# Editing a minibinder against a bacterial FCP1 homology domain-containing protein

The target is an FCP1 homology domain-containing protein from bacteria.

Target sequence: MSYQKFETVYLSPLGKTWIFDLDGTLVKHNGYKMDGKDSLLPGVAQFFKQISDNDFVLIITARAAEWKDNTVAFLIENGIRFNHIIFDAPHGERILINDRKNSGLSTAYAINTKRDEFLTTAFIIDDKL

Starting binder: MSDRISNAEMERMLALARRALREMPGSGLDRAAPYRFVKRLSGDTASDDFLRVVAVILQRRLERRRQ

Co-folded model of the target and the binder:
Amino acid sequence: MSYQKFETVYLSPLGKTWIFDLDGTLVKHNGYKMDGKDSLLPGVAQFFKQISDNDFVLIITARAAEWKDNTVAFLIENGIRFNHIIFDAPHGERILINDRKNSGLSTAYAINTKRDEFLTTAFIIDDKL
Amino acid sequence: MSDRISNAEMERMLALARRALREMPGSGLDRAAPYRFVKRLSGDTASDDFLRVVAVILQRRLERRRQ
Repeated sequence: MSYQKFETVYLSPLGKTWIFDLDGTLVKHNGYKMDGKDSLLPGVAQFFKQISDNDFVLIITARAAEWKDNTVAFLIENGIRFNHIIFDAPHGERILINDRKNSGLSTAYAINTKRDEFLTTAFIIDDKL
Repeated sequence: MSDRISNAEMERMLALARRALREMPGSGLDRAAPYRFVKRLSGDTASDDFLRVVAVILQRRLERRRQ
């Protein structure tokens, strides 16, 4: 039995807010310090091509703000669209809290990936949700 | 400070970087030259934050071209 097979999440057709960590999630953990440059994890570019232009993308990083210009330049040049990026986030947990819809539909998802291995979850739009 | 960047602004950054790469005179080692050039090219229509990011993109492309 494979516990790391593709997990599928069904979403409504409404515009989404995607919230990403940076190091270890989208790019090789601390590559900008250790390798002198960032590099995308495999699968990230393909995933970002599928994010709707109507969706909002937030990136939250513990990187110090002094890395902002280099970080933003890397993301833009590699086709990683985002609407907002927050630097200097604390290193602890990131906790998302939303109310549930009256129908019972979940409106918050939290996914922990393995460091330096991009997300394997499939997100499928179900227009009946 | 607002770190918001629209899709249109990202495309504007990339367009300016492409133009600057085509038009920048002779390669030097002055690290401030990309910023000064993109600032002049933009004609005072862009913020310093915008221009700094474009200058980093330009610098990285110039370095790749020399390799």

All structures and changes in binding described here are computed, not measured.

## Step 1: R4Q, M10L, D49Y and R60M

In the starting binder, loop residue Arg4 rests on target His84, and Met10 in helix 1 lies against target Ile76, Arg81 and Phe82. In helix 3, Asp49 grazes target Lys68 and Arg60 forms a salt bridge with target Glu77.

With these four edits, predicted affinity is much lower. The variant has no reliable modelled pose, so contacts cannot show which edit is responsible. The starting binder remains the parent sequence, the design on which the next edits are made.

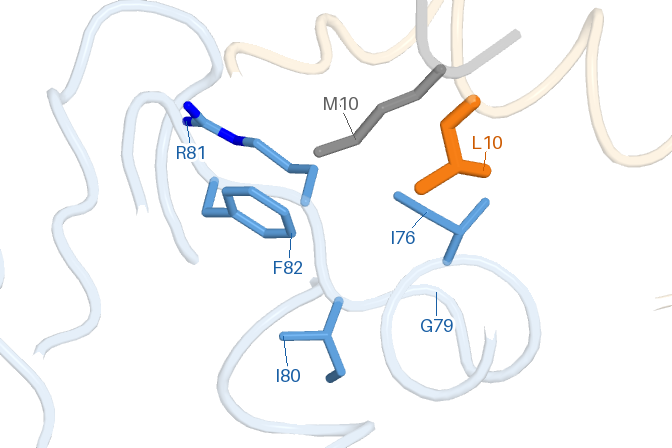
M10L near target Ile76, Arg81 and Phe82, with the old side chain in gray, the new one in orange and target residues in blue. Each close-up shows one of several predicted models, with close polar atoms joined by dashes; some don't hold up in repeat predictions, and the text doesn't count them.

## Step 2: S2T

Ser2, in the binder's N-terminal loop, makes no lasting contact with the target. Threonine leaves predicted affinity essentially unchanged. It finds no steady partner either, so its extra methyl group probably has nothing to pack against. The parent sequence keeps Ser2.

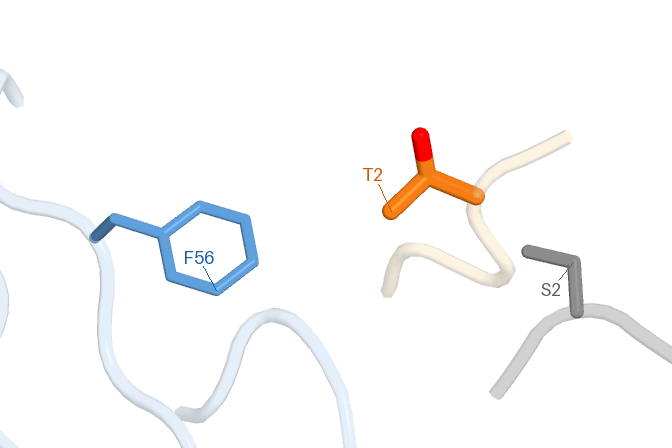
S2T with target Phe56, the old binder superimposed on the new pose.

## Step 3: L14V

Leu14 in binder helix 1 presses against target Ile76. Shortening it to valine is expected to reduce affinity.

Val14 hardly reaches Ile76, and the weakened hydrophobic contact is the likely cost. Binder Asp3 gains packing and a backbone hydrogen bond with target His84, apparently too little to compensate. Leu14 stays.

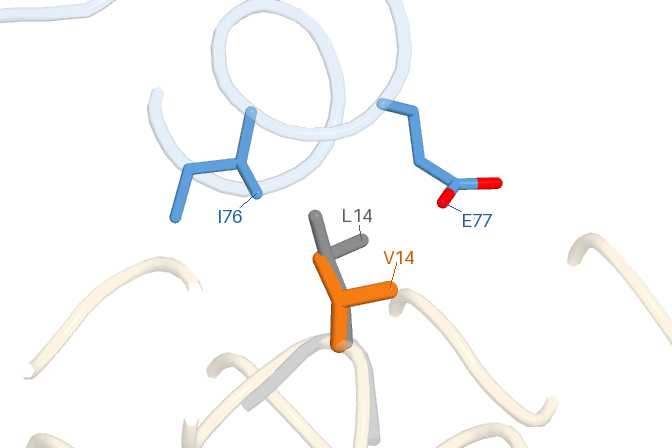
L14V beside target Ile76 and Glu77.

## Step 4: V56H

Val56 in binder helix 3 sits against Asn70 and Ala73 on a target helix. Predicted affinity is lower with histidine here.

His56 leans on target Asp69 instead, while binder Asp3 gains a backbone hydrogen bond to target His84. The larger, polar ring probably fits the surface around Ala73 less well than a compact aliphatic group does. The edit is dropped.

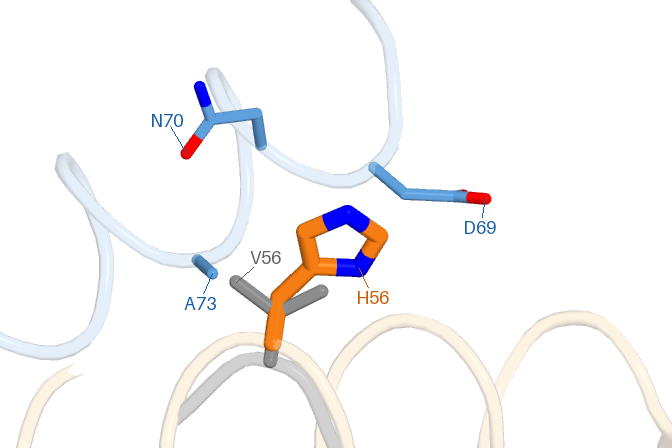
V56H with target Asp69, Asn70 and Ala73.

## Step 5: M1E, V53W, I57W and R60Y

Binder Met1 has no steady partner. In helix 3, Val53 touches target Val72 and Ala73, Ile57 also touches Ala73, and Arg60 pairs with target Glu77.

Together, the edits are expected to reduce affinity sharply, and no dependable pose emerges. Two tryptophans may be too bulky where the helices approach closely, though no edit is tested alone. The parent sequence is unchanged.

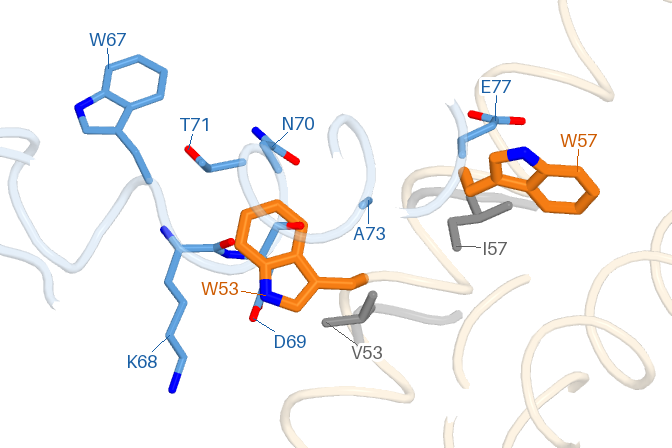
V53W and I57W near target Asp69, Asn70 and Ala73, with the variant laid onto the earlier design's pose.

## Step 6: R60M

This edit replaces only binder Arg60, the helix 3 residue that forms a salt bridge with target Glu77. Predicted affinity is higher, and R60M enters the parent sequence.

Met60 lies across target Ala73, Phe74 and Glu77. Binder Ile57 also gains contact with target Ile76, and binder Arg61 now packs against Glu77. Because Arg61 and Arg64 already offer that glutamate positive charge, a flexible nonpolar chain probably adds more than another arginine does. R60M was also part of step 1, which shows how a group of edits can hide a useful one.

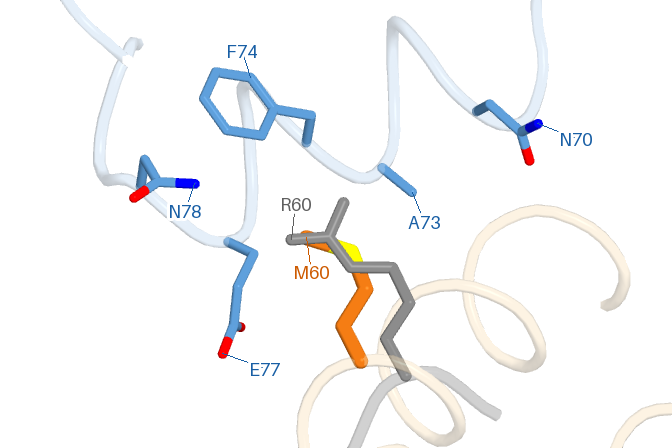
R60M with target Ala73, Phe74 and Glu77.

## Step 7: N7L, L14P, M60Y and R64K

In binder helix 1, Asn7 touches target Arg81 and Leu14 touches target Ile76. In helix 3, Met60 covers target Ala73, Phe74 and Glu77, and Arg64 pairs with Glu77.

The combination has far lower predicted affinity and is discarded. It cannot be placed on the target with confidence. Proline lacks the backbone NH that a helix needs internally, making L14P a plausible culprit, but the other edits may contribute.

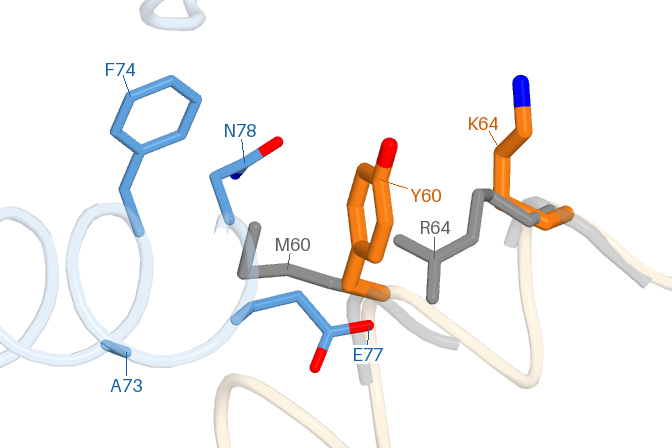
M60Y and R64K near target Phe74 and Glu77, with the variant overlaid on the earlier design's pose.

## Step 8: R4S

Arg4 in the binder's N-terminal loop lies against target His84. With serine, predicted affinity stays about level. Ser4 hydrogen bonds to the same histidine, so one modest interaction seems to substitute for another. The parent sequence retains Arg4.

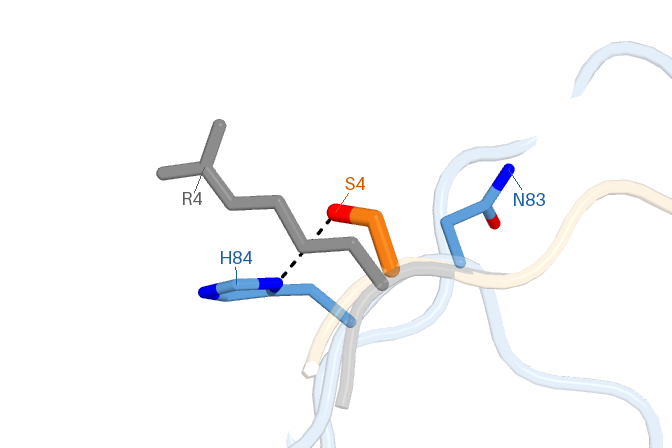
R4S beside target Asn83 and His84.

## Step 9: P34A

Pro34 lies in binder helix 2 and has no stable target contact. Alanine here is expected to enhance affinity, and P34A joins R60M in the parent sequence.

Ala34 does not engage the target either, but binder Arg31 gains a hydrogen bond to target Asn70, and binder Val56 gains contact with target Asp69. Removing proline may let helix 2 take a more regular shape and position its neighbors better. An edit can therefore matter from outside the interface.

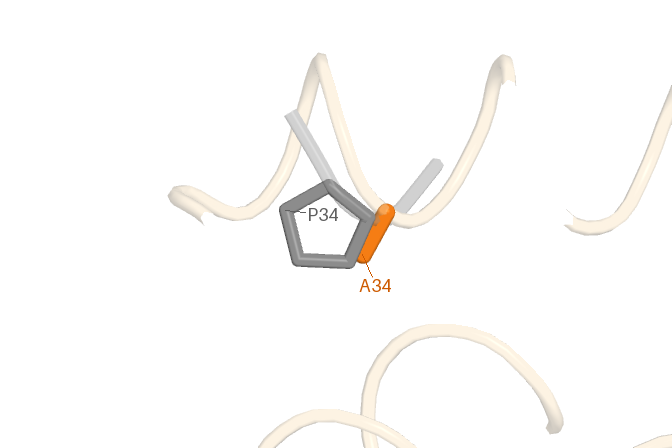
P34A in the binder, with no target residue close enough to draw.

## Step 10: I5K, D49S, R52V and V56S

Binder loop residue Ile5 rests on target Phe82 and shares a backbone hydrogen bond with target Asn83. In helix 3, Asp49 has no steady partner, Arg52 packs and forms a salt bridge with target Asp69, and Val56 touches target Asp69 and Ala73.

Predicted affinity is much lower after these edits, so none is kept. There is no trustworthy pose to inspect. Making two hydrophobic contacts polar while removing a charge pair could explain the loss, but the effects cannot be separated.

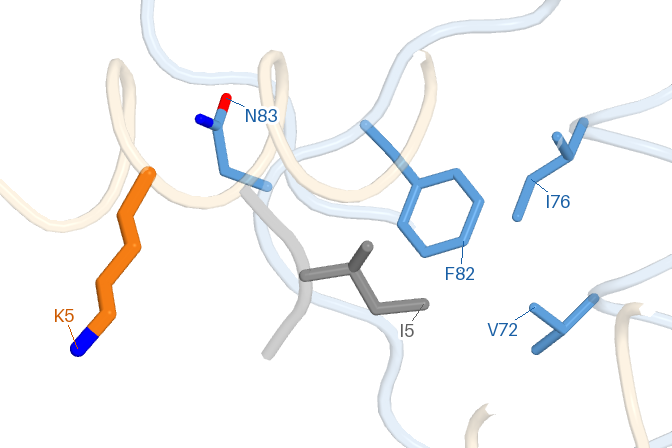
I5K near target Ile76, Phe82 and Asn83, with the variant placed on the earlier design's pose.

## Step 11: N7P

Asn7, at the beginning of binder helix 1, contacts target Arg81. Proline makes no appreciable difference to predicted affinity.

Pro7 only brushes Arg81, suggesting that this contact contributes little. Proline is also generally easier to accommodate in a helix's first turn than in its middle. Asn7 remains.

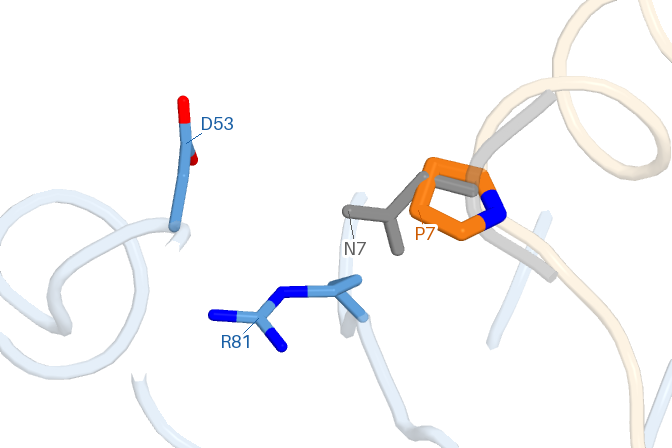
N7P with target Asp53 and Arg81.

## Step 12: F37T

Phe37 in binder helix 2 has no persistent contact with the target. The edit is expected to leave affinity about the same. Thr37 is similarly uninvolved, which probably explains why losing the ring matters so little. The parent sequence keeps Phe37.

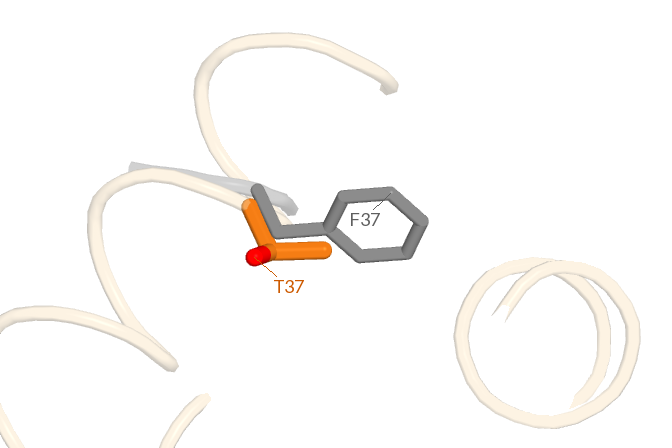
F37T in the binder, with no target residue near enough to show.

## Step 13: R4S, I5V, M10A and P25R

In the binder's N-terminal loop, Arg4 touches target His84, while Ile5 touches target Phe82 and bonds backbone to backbone with target Asn83. Met10 in helix 1 spans target Ile76, Arg81 and Phe82. Pro25, in another loop, has no steady contact.

This set is expected to enhance affinity, and all four edits pass into the parent sequence.

Ser4 hydrogen bonds to the backbone of target Asn83, Val5 and Ala10 both meet target Ile76, and binder Asp3 gains packing against target His84. Arg25 finds no lasting partner. Smaller side chains may let the loop and helix 1 settle more snugly. No single edit can take the credit, and R4S alone was neutral in step 8.

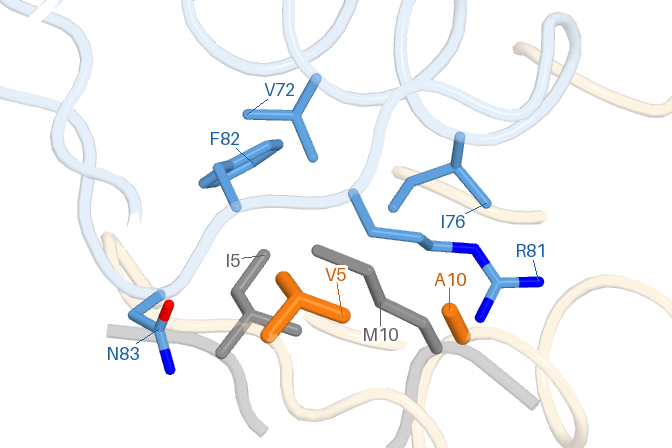
I5V and M10A with target Ile76, Arg81, Phe82 and Asn83.

## Step 14: N7P

In the new parent sequence, Asn7 of helix 1 only skims target Asp53 and Arg81. Predicted affinity is again about the same with proline. Pro7 makes glancing contact with Arg81, consistent with a peripheral position, and the edit is not adopted.

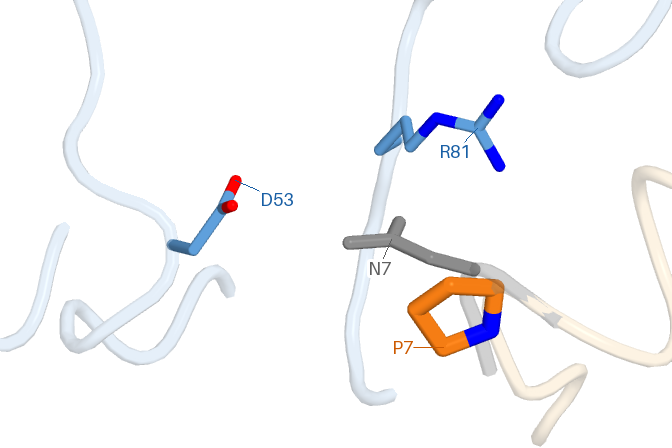
N7P near target Asp53 and Arg81.

## Step 15: M1L, D3T, V5T and R64N

Binder Met1 grazes target Lys68. Asp3, in the same loop, forms a salt bridge with Lys68, packs against target His84, and makes backbone hydrogen bonds to His84 and Ile85 on the target strand. Binder Val5 touches target Ile76, and Arg64 in helix 3 pairs with target Glu77.

The variant's predicted affinity is lower, so the parent sequence stands.

Leu1, Thr3 and Thr5 bond backbone to backbone with target Phe87, Ile85 and Asn83, respectively, and Thr5 rests on target Phe82 instead of Ile76. The salt bridges from positions 3 and 64 disappear, with Asn64 left without a steady partner. Target Lys68 now pairs with binder Asp49 but also lies near the like charge of binder Arg52. The lost charge pairs and this repulsion may outweigh the added backbone bonds.

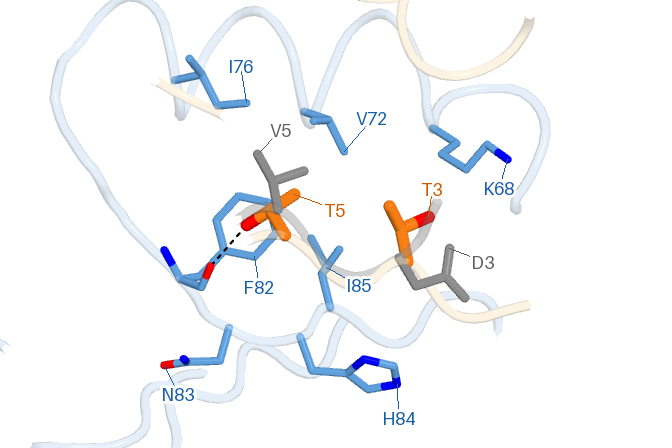
D3T and V5T with target Lys68, Ile76, Phe82, His84 and Ile85.

## Step 16: S4R, V5I, K39R and M60R

In the binder's loop, Ser4 bonds to the backbone of target Asn83 and Val5 touches target Ile76. Lys39 in helix 2 has no steady contact, while Met60 in helix 3 covers target Ala73, Phe74 and Glu77. All the edits except K39R restore starting residues.

They are expected to reduce affinity greatly and are not kept.

Arg4 returns to target His84, Ile5 touches target Ile76 and Phe82, and Arg39 stays unengaged. Arg60 regains its salt bridge, but binder Ile57 and Arg61 lose their packing against target Ile76 and Glu77, respectively. This mirrors step 6, so M60R probably explains part of the loss.

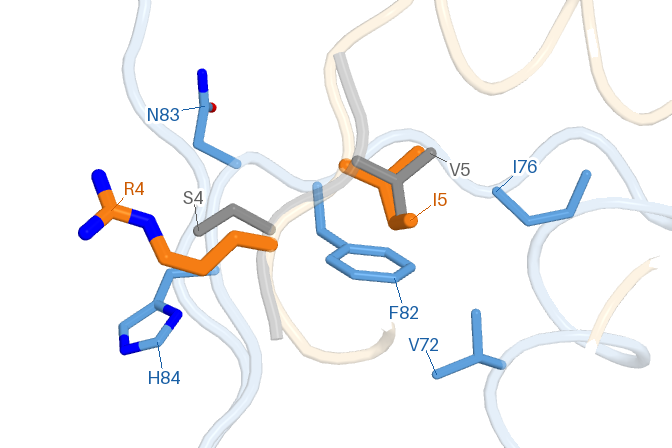
V5I and S4R with target Ile76, Phe82, Asn83 and His84.

## The final design: R4S, I5V, M10A, P25R, P34A and R60M

The best design overall is the parent sequence from step 13. Its predicted affinity is much higher than the starting binder's, and its interface is modelled with confidence.

Final binder: MSDSVSNAEAERMLALARRALREMRGSGLDRAAAYRFVKRLSGDTASDDFLRVVAVILQMRLERRRQ

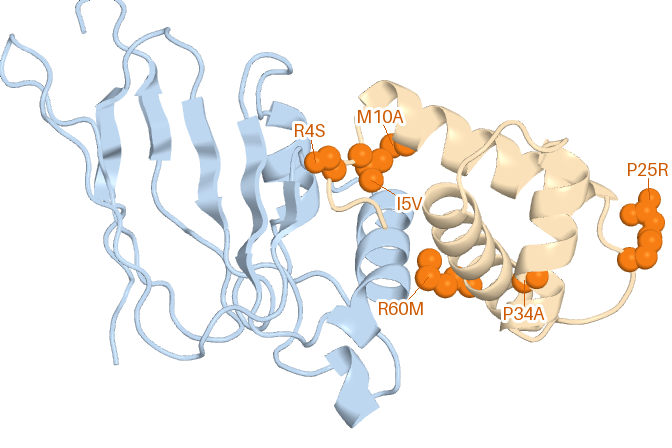
The whole final complex, with the target in pale blue, the binder in pale orange and side chains that differ from the start as orange spheres.

## What this target wants from a binder

The predictions favor a nonpolar face on binder helix 3, laid against the target helix around Ala73. Compact aliphatic side chains suit Val53, Val56 and Ile57, and methionine is preferred to arginine at position 60, where it reaches target Phe74. Target Ile76 gathers binder Val5, Ala10, Leu14 and Ile57. Position 14 favors leucine's reach over valine, while the small residues at 4, 5 and 10 are supported only as a group, together with P25R.

Around this center, the favored design matches charges: binder Asp3 with target Lys68, binder Arg52 with target Asp69, and binder Arg61 and Arg64 with target Glu77. Hydrogen bonds tie the binder's N-terminal loop to target Asn83, His84 and Ile85. Alanine is preferred to proline at binder position 34, perhaps because it helps Arg31 reach target Asn70. Binder positions 2, 7 and 37 appear indifferent to the single edits tried.

The predictions argue against histidine at binder position 56, a shorter side chain at 14 and a return to arginine at 60. Less certainly, because these edits came in groups, they also disfavor bulky aromatics on the contact face of helix 3, proline in the middle of helix 1, polar residues at position 5 and removal of the flanking salt bridges.